A lysine in a glycine-rich loop between two helices marked the site on the target, a helix-hairpin-helix domain-containing protein from a Gammaproteobacteria bacterium. The binder was an antibody Fv. All structures and binding effects described here were computed, and none was measured.

Target sequence: MNLKNLFFAIALSIASAASWAGPVNINKADAVTLAAEIKGVGDKRAQAIVQYREEHGDFKSVDELANIKGIGEKIVDKNRENLIVSEEKK

Starting binder: VH: QVQLVQSGGEVKKPGASVKVSCKASGYTFTNDKISWVRQAPGQGLEWMGWIYTKKGYTKYAQKVQGRVSMTIDTHTSTANMELRSLRSDDTAVYYCAKEEDEGDEDDDDEGELVWGQGTTVTVSS VL: DVVMTQSPLSLPVTLGQPASISCRSSQSFNPIYTDIYLSWFQQRPGQSPRRLIYKVSKLDSGVPDRFSGSGSGTDFTLKISRVEAEDVGVYYCMQETRLPSTFGGGTKVEIK

Predicted starting complex, target first:
């Protein structure tokens, strides 16, 4: 394996890890990711998030999570810095 | 023991506004959800909406959307519901109810639900 | 909106006998992976409502164990194993699984 191919493979792995780092998009993340990344949200509440957005369309704000029974302002506020509804543009 | 004490009954004319207060005694609203429910004479219960006390996030029933405002005063531990442009079919007993906002993962147990005593609002010409 | 239909509208009962109240929803509440937020309330004459049951079958704090709830899909039931004089009042089911929260029309329980 030549040095160029090794460097590209390492850079690709780092880029893949970096592309998954950062806030959780509540309109795109699957239930497994939501349960893992949102404090106070386990498997049942994560499924409720997915079901809610499938029935009502994308969340327009993180605060709309509180429309789901079992998720209130306390959970939303605890996770606010880790949650987004759309990817930020640079 | 938490008690919710609501403001006194009111008689209003159509087109006026009413503000019903709901004060917690022995408790400070911190992480709570306050629901408002009304009951017209001889009728069943009707959900009007709720407000969370931490940041004031609200949800209103479609029937009253645009005419209702729910607010929290944390210094006095008081929830307020204002209903504007009153109609005769807004005549009802208005209840507030309080539950704790749960922050735990998938907890099966819900906290206590406490009701106010009700406030009679009569809308007549 | 989810419509909750209760039956019977009026339920005369004999002290010490069982009673059963039915609540049917216009939409199914049987998602495999989420809770069903179906509650039962009691309103005694001249009083505020009191929650008896939450999440279909869970007994609220301070509620006697003669009350029980069951059901799935569209059909839910509140049972009183042995009716006592204090059980007189109107009983309501309520769903909060889908917004807006909606109540059933009520079932009036009276002692014969």
């Amino acid at each position: 394996m030549n040095l160029k191919n090794l460097f590209f493979a390492i850079a690709l792995s780092i880029a893949s890890a970096a592309s998954w780092a950062g806030p959780v998009n509540i309109n795109k993340a699957d239930a497994v990711t939501l349960a893992a990344e949102i404090k106070g949200v386990g498997d049942k509440r994560a499924q409720a998030i997915v079901q809610y957005r499938e029935e009502h369309g994308d969340f327009k704000s993180v605060d709309e999570l509180a429309n789901i029974k079992g998720i209130g302002e306390k959970i939303v506020d605890k996770n606010r810095e880790n949650l987004i509804v759309s990817e930020e543009k640079k | 023991q938490v008690q919710l004490v609501q403001s006194g009954g009111e008689v209003k004319k159509p087109g006026a506004s009413v503000k019903v207060s709901c004060k917690a005694s022995g408790y400070t609203f911190t992480n709570d959800k306050i629901s408002w429910v009304r009951q017209a004479p001889g009728q069943g219960l009707e959900w009007m909406g709720w407000i969370y006390t931490k940041k004031g996030y609200t949800k209103y029933a479609q029937k009253v959307q645009g005419r209702v405002s729910m607010t929290i005063d944390t210094h006095t531990s008081t929830a307020n519901m204002e209903l504007r442009s009153l109609r005769s079919d807004d005549t009802a007993v208005y209840y507030c109810a309080k539950e704790e906002d749960e922050g735990d993962e998938d907890d099966d147990d819900e906290g206590e639900l406490v009701w106010g005593q009700g406030t009679t609002v009569t809308v007549s010409s | 909106d989810v419509v909750m239909t209760q039956s019977p509208l009026s339920l005369p009962v004999t002290l010490g006998q069982p009673a059963s109240i039915s609540c049917r929803s216009s939409q199914s509440f049987n998602p495999i992976y989420t809770d069903i937020y179906l509650s039962w309330f009691q309103q005694r004459p001249g009083q505020s409502p009191r929650r008896l049951i939450y999440k279909v079958s869970k007994l609220d704090s301070g509620v006697p164990d003669r009350f029980s709830g069951s059901g799935s899909g569209t059909d839910f039931t509140l049972k009183i194993s042995r009716v006592e004089a204090e059980d007189v009042g109107v009983y309501y089911c309520m769903q909060e699984t889908r917004l807006p929260s909606t109540f059933g029309g009520g079932t009036k329980v009276e002692i014969k």

Binder residues carry the prefix H: or L: for the heavy or light chain and are numbered sequentially along each chain, while target residues have no prefix. The loop lysine, Lys69, formed salt bridges with H:Glu99 and L:Glu96. CDR-H2 lay against Ala66, Asn67 and the helix beginning at Glu73, and the acidic CDR-H3 reached across to Lys44 and Arg45. Each candidate was compared with the parent, the best design up to that point.

The first candidate changed H:lysine 55 to arginine. The lysine had rested against Glu73 and formed a salt bridge with Asp77, close to the like charge of Arg80. The mutation was predicted to improve binding, and this candidate became the parent. Arginine kept those interactions and also lay against Arg80, so its broad guanidinium group probably added enough contact to outweigh any repulsion.

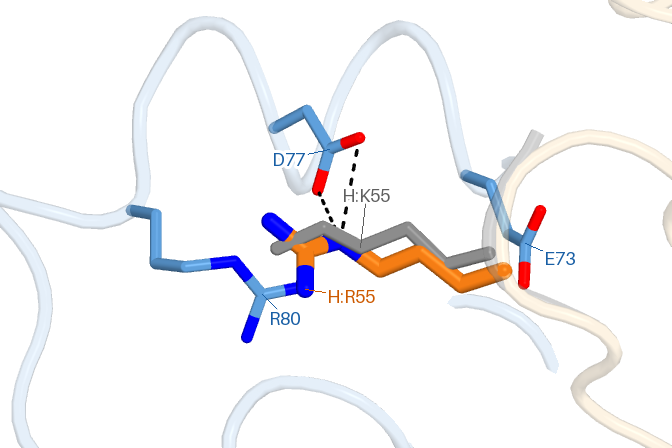
H:lysine 55 to arginine beside Glu73, Asp77 and Arg80, with the old side chain in gray, the new one in orange and target residues in blue. Here and below, any dashes link polar atoms that lie close in one sampled model; some don't hold up in repeat predictions, and the text doesn't count them.

The next combined H:aspartate 101 to lysine with H:glycine 103 to phenylalanine. The aspartate had hydrogen-bonded to the backbone of Glu73 and Lys74, and the glycine backbone to Lys78. The calculation strongly disfavored the pair and could not place the binder reliably. A carboxylate suits the exposed amides at the start of a helix, whereas lysine does not, but the bulky phenylalanine may also have contributed.

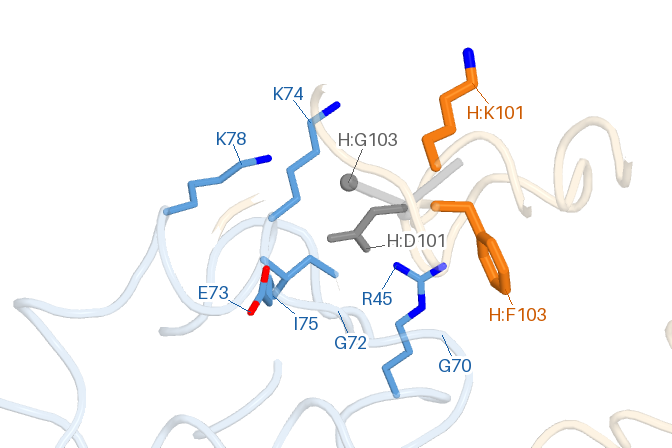
H:aspartate 101 to lysine and H:glycine 103 to phenylalanine, overlaid on the parent's pose near Glu73, Lys74 and Lys78.

In CDR-L1, mutation of L:aspartate 35 to tyrosine replaced the salt-bridge partner of Lys44. By the model, this candidate was far less likely to bind, and no dependable arrangement of the complex emerged. Lost charge pairing and the bulk of the ring were both plausible causes.

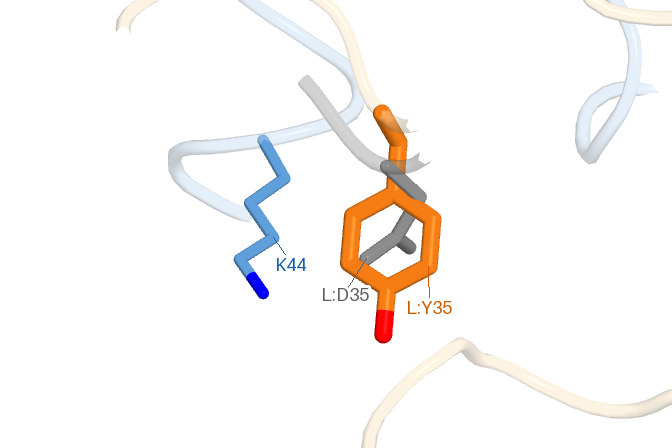
L:aspartate 35 to tyrosine beside Lys44, overlaid on the parent's pose.

H:glycine 103 to valine was then tried alone, at the residue whose backbone bonded to Lys78. It was predicted to be harmless but no real help, and the parent was retained. The backbone now bonded to Arg45, while H:Glu102 met Ile71 and H:Asp104 met Gly40. The loop appeared to have traded one set of contacts for a comparable one.

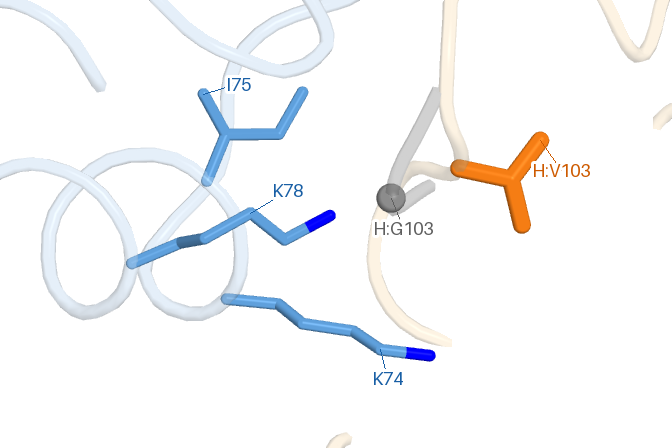
H:glycine 103 to valine, with Lys74, Ile75 and Lys78.

Another candidate paired H:tyrosine 52 to phenylalanine with H:arginine 55 to lysine. The tyrosine had covered Ala66, Gly72 and Glu73 and hydrogen-bonded to the Ile71 backbone, and the arginine had spanned Glu73, Asp77 and Arg80. Predicted binding was essentially unchanged, so the parent stood. Phenylalanine covered the same patch without the hydrogen bond, while lysine lacked the packing against Arg80 and, here, the bridge to Asp77. Since arginine had already outperformed lysine, the two mutations may have offset each other.

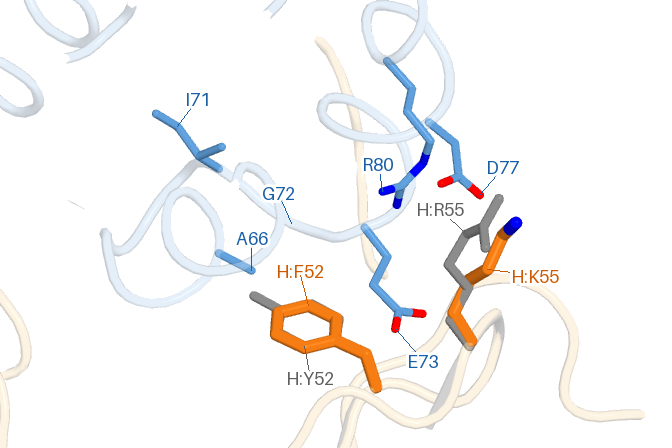
H:tyrosine 52 to phenylalanine and H:arginine 55 to lysine, with Ala66, Gly72, Glu73, Asp77 and Arg80.

The ring over Ala66, Gly72 and Glu73 was next altered by mutating H:tyrosine 52 to histidine. This was predicted to impair binding severely. Histidine bonded to the Ala66 backbone but left Gly72 uncovered, and H:Asp101 lost its bonds to the Glu73 and Lys74 backbone and sat near the negative charge of Glu73. A new bridge from H:Glu110 to Lys69 did not compensate. The smaller, more polar ring seemed to fit poorly and to unsettle its neighbors.

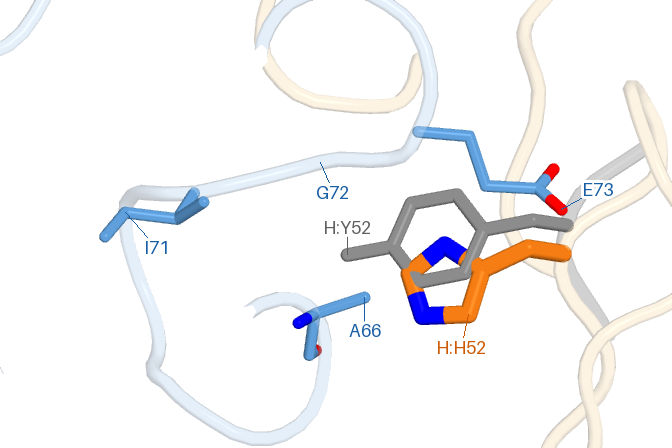
H:tyrosine 52 to histidine, with Ala66, Ile71, Gly72 and Glu73.

H:tyrosine 52 to histidine was also combined with L:tyrosine 37 to phenylalanine, at a residue that leaned on Lys69. The pair was predicted to destabilize the complex greatly. L:Phe37 still touched Lys69, but the histidine again missed Gly72 and H:Asp101 lost its bond to Lys74. Histidine alone could account for the loss, leaving the effect of the light-chain mutation uncertain.

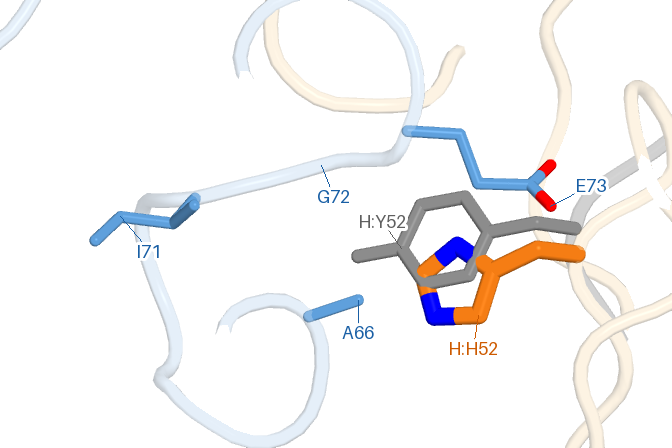
H:tyrosine 52 to histidine, with Ala66, Ile71, Gly72 and Glu73.

On its own, H:tyrosine 52 to phenylalanine removed only the hydroxyl from the residue that bonded to the Ile71 backbone. The calculation favored this candidate, and it became the parent. The ring still covered Ala66, Gly72 and Glu73. The patch apparently suited a nonpolar ring, perhaps because the hydrogen bond had not repaid the cost of taking a hydroxyl out of water.

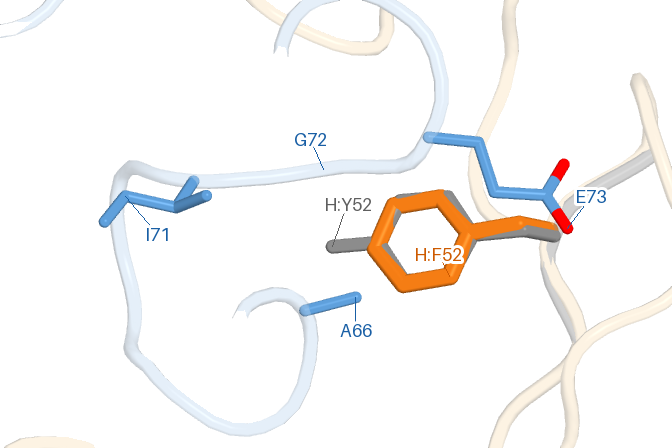
H:tyrosine 52 to phenylalanine, with Ala66, Ile71, Gly72 and Glu73.

In CDR-H3, H:glutamate 102 to tyrosine replaced a residue that formed a salt bridge with Arg45. The model found binding about as likely as before, and the mutation was not adopted. Tyrosine hydrogen-bonded to Lys69 and lay along Lys69, Gly70 and Ile71, while the H:Gly103 backbone picked up Arg45. These gains presumably just balanced the lost bridge.

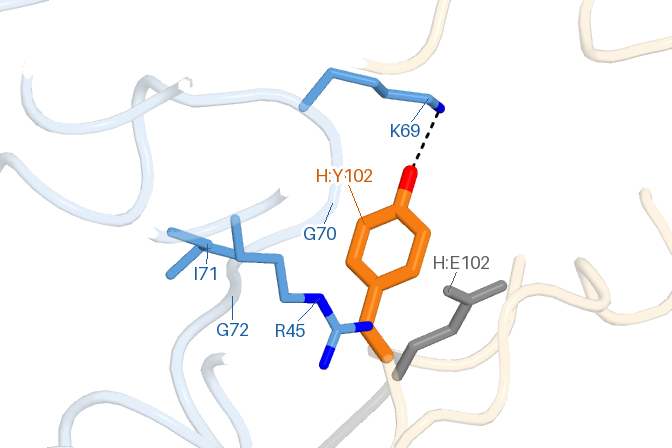
H:glutamate 102 to tyrosine, with Arg45, Lys69, Gly70 and Ile71.

The following candidate changed H:tyrosine 57 to leucine. The tyrosine had stretched across Asp63, Ala66, Asn67 and Glu73, with a hydrogen bond to Asn67. The mutation was predicted to be harmful. Leucine kept the backbone bond to Glu73 but packed only against Asp63, and H:Lys54 lost its packing on Glu73. Although H:Trp50 gained contact with Ala66, a branched aliphatic side chain seemed unable to replace the tyrosine's reach and polar tip.

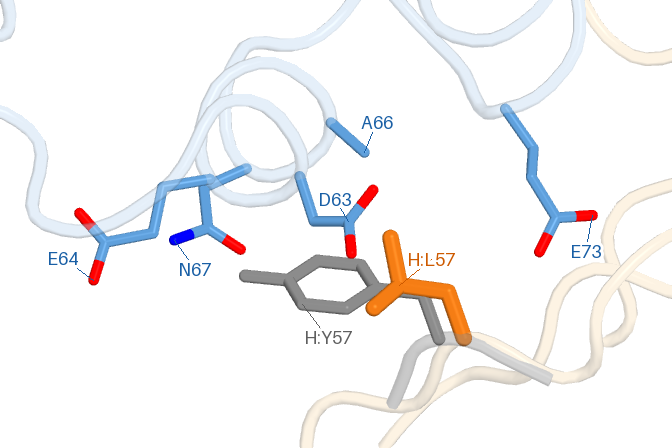
H:tyrosine 57 to leucine, with Asp63, Ala66, Asn67 and Glu73.

L:aspartate 35 to tyrosine was tried again in the current parent, where the aspartate still paired with Lys44. Once more it was predicted to impair binding severely, and the binder's position remained unresolved. The repetition suggested that Lys44 needed a small acidic partner in either background.

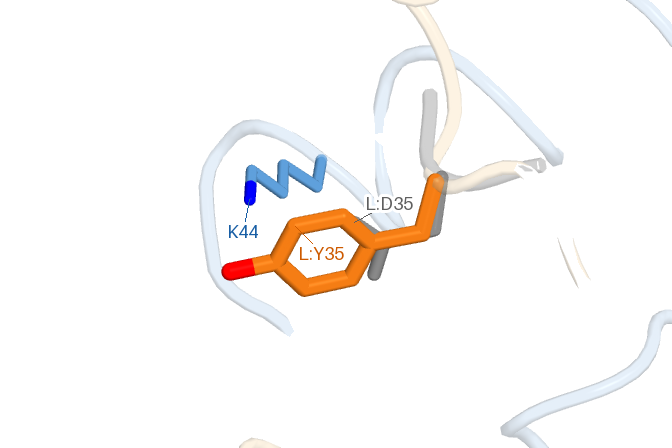
L:aspartate 35 to tyrosine, superimposed on the parent's pose next to Lys44.

H:arginine 55 to glycine was then joined with H:aspartate 106 to phenylalanine. The arginine had bridged to Asp77, and the aspartate had bridged to Arg45 and bonded to the backbone of Gly42, Asp43 and Lys44. This candidate was less likely to bind, by the model. Glycine retained only the backbone bond to Glu73, and phenylalanine touched only Gly42. Both positions gave up charged interactions, so the cost could not be assigned to either.

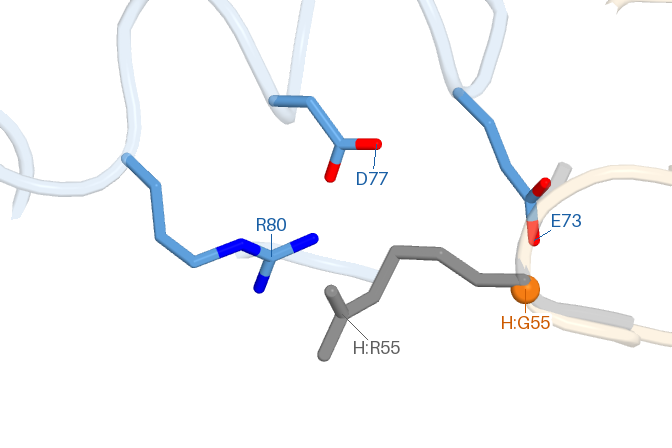
H:arginine 55 to glycine, with Glu73, Asp77 and Arg80.

Mutation of H:glycine 103 to glutamine added a polar side chain where the parent only grazed Lys74, Ile75 and Lys78. It was predicted to be neutral and was not kept. Like valine, glutamine bonded to Arg45 through its backbone, which suggested that the side chain itself offered the target little.

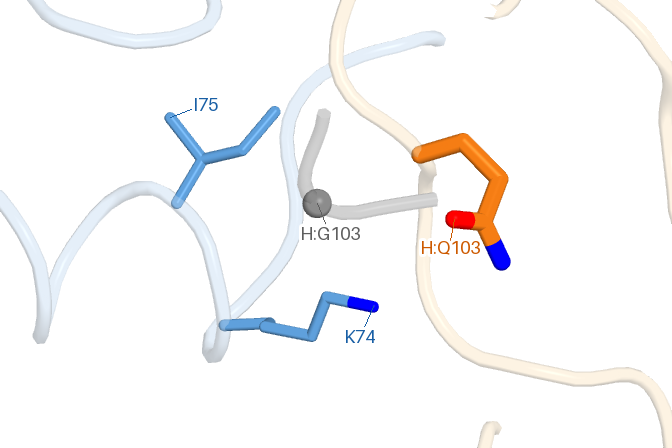
H:glycine 103 to glutamine, with Lys74 and Ile75.

A further candidate combined H:lysine 54 to isoleucine with H:tyrosine 57 to aspartate. The lysine had bridged to Asp77, and the tyrosine had covered the surface around Ala66 and Asn67. The pair was strongly disfavored by the calculation. Isoleucine touched Glu73 and Lys74 but could form no salt bridge, and aspartate sat close to Asp63 and Glu73. Making the loop more negative against an acidic surface probably compounded the loss of the ring, though neither mutation was tested alone.

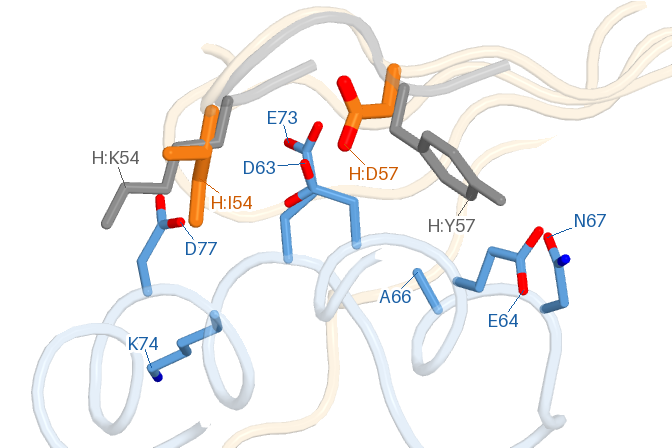
H:lysine 54 to isoleucine and H:tyrosine 57 to aspartate, with Asp63, Asn67, Glu73, Lys74 and Asp77.

H:tryptophan 50 to isoleucine was tested together with H:arginine 55 to histidine. The tryptophan had rested on Asn67, and the arginine on Glu73, Asp77 and Arg80. The combination was predicted to be very harmful and yielded no trustworthy pose. Isoleucine may have left a gap at Asn67, and the short, largely neutral histidine may have paired poorly with Asp77, but their effects could not be separated.

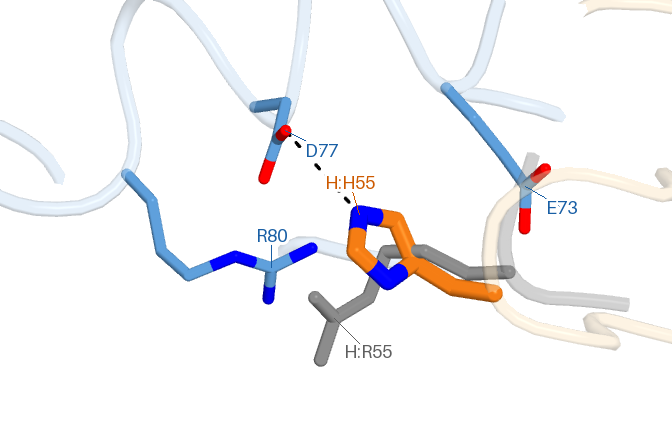
H:arginine 55 to histidine, overlaid on the parent's pose near Glu73, Asp77 and Arg80.

H:glutamate 102 to tyrosine and H:glycine 103 to valine were then introduced together, replacing the partner of Arg45 and the glycine that skirted Lys74, Ile75 and Lys78. The pair was predicted to stabilize the complex, and this candidate became the parent. Tyrosine bonded to Lys69 and lay along the loop through Ile71, while the valine backbone bonded to Arg45. Each had made these contacts singly without benefit, so contacts alone did not explain the gain. Valine may have stiffened CDR-H3 in a shape that suited the tyrosine.

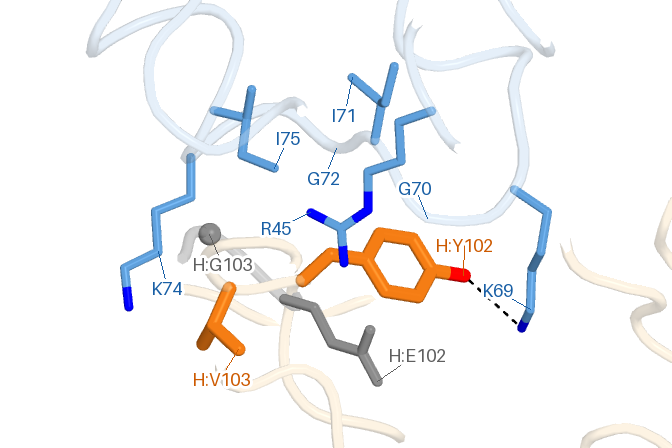
H:glutamate 102 to tyrosine and H:glycine 103 to valine, with Arg45, Lys69, Gly70 and Ile71.

In CDR-L3, L:arginine 98 to phenylalanine replaced the salt-bridge partner of Glu55. The mutation was predicted to be harmless, without a clear gain, and the parent was kept. Phenylalanine only brushed Glu55, implying that this bridge had contributed little.

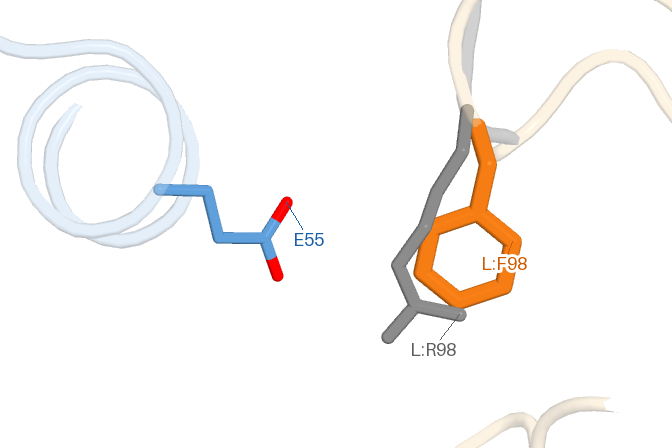
L:arginine 98 to phenylalanine beside Glu55.

The best design overall therefore carried H:lysine 55 to arginine, H:tyrosine 52 to phenylalanine, H:glutamate 102 to tyrosine and H:glycine 103 to valine. Its interface was modelled with confidence, and by the model it was far more likely to bind than the starting antibody.

Final binder: VH: QVQLVQSGGEVKKPGASVKVSCKASGYTFTNDKISWVRQAPGQGLEWMGWIFTKRGYTKYAQKVQGRVSMTIDTHTSTANMELRSLRSDDTAVYYCAKEEDYVDEDDDDEGELVWGQGTTVTVSS VL: DVVMTQSPLSLPVTLGQPASISCRSSQSFNPIYTDIYLSWFQQRPGQSPRRLIYKVSKLDSGVPDRFSGSGSGTDFTLKISRVEAEDVGVYYCMQETRLPSTFGGGTKVEIK

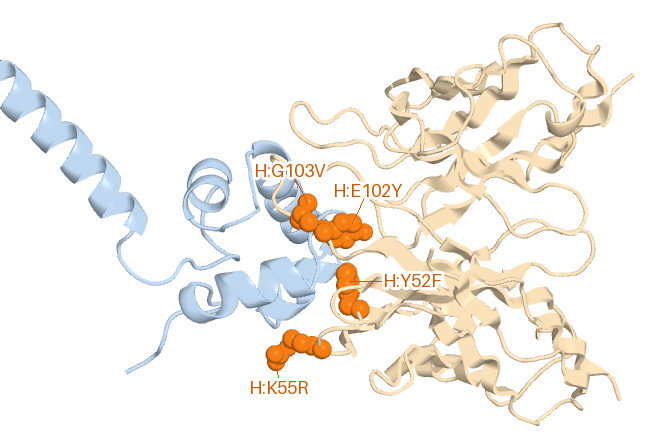
The final complex, with the target in pale blue, the binder in pale orange and the side chains that differ from the start as orange spheres.

Taken together, the predictions favored aromatic rings on the surface from Ala66 to Glu73: nonpolar H:Phe52 over Ala66 and Gly72, H:Tyr57 reaching Asn67, and H:Tyr102 along the Lys69 loop when accompanied by H:Val103. Around these they favored complementary charges, notably H:Arg55 at Asp77 and L:Asp35 at Lys44. The best design also retained H:Trp50 on Asn67, H:Lys54 at Asp77 and H:Asp101 at the start of the Glu73 helix, all varied only in paired mutations. Acidic residues continued to flank Lys69, and H:Glu105 and H:Asp108 now engaged the stretch from Gly42 to Arg45. The bridge to Glu55 appeared dispensable. The predictions argued against histidine at H:52, loss of the ring at H:57 and tyrosine at L:35 and, less certainly, against an acid facing Asp63 and Glu73 or a base in place of H:Asp101.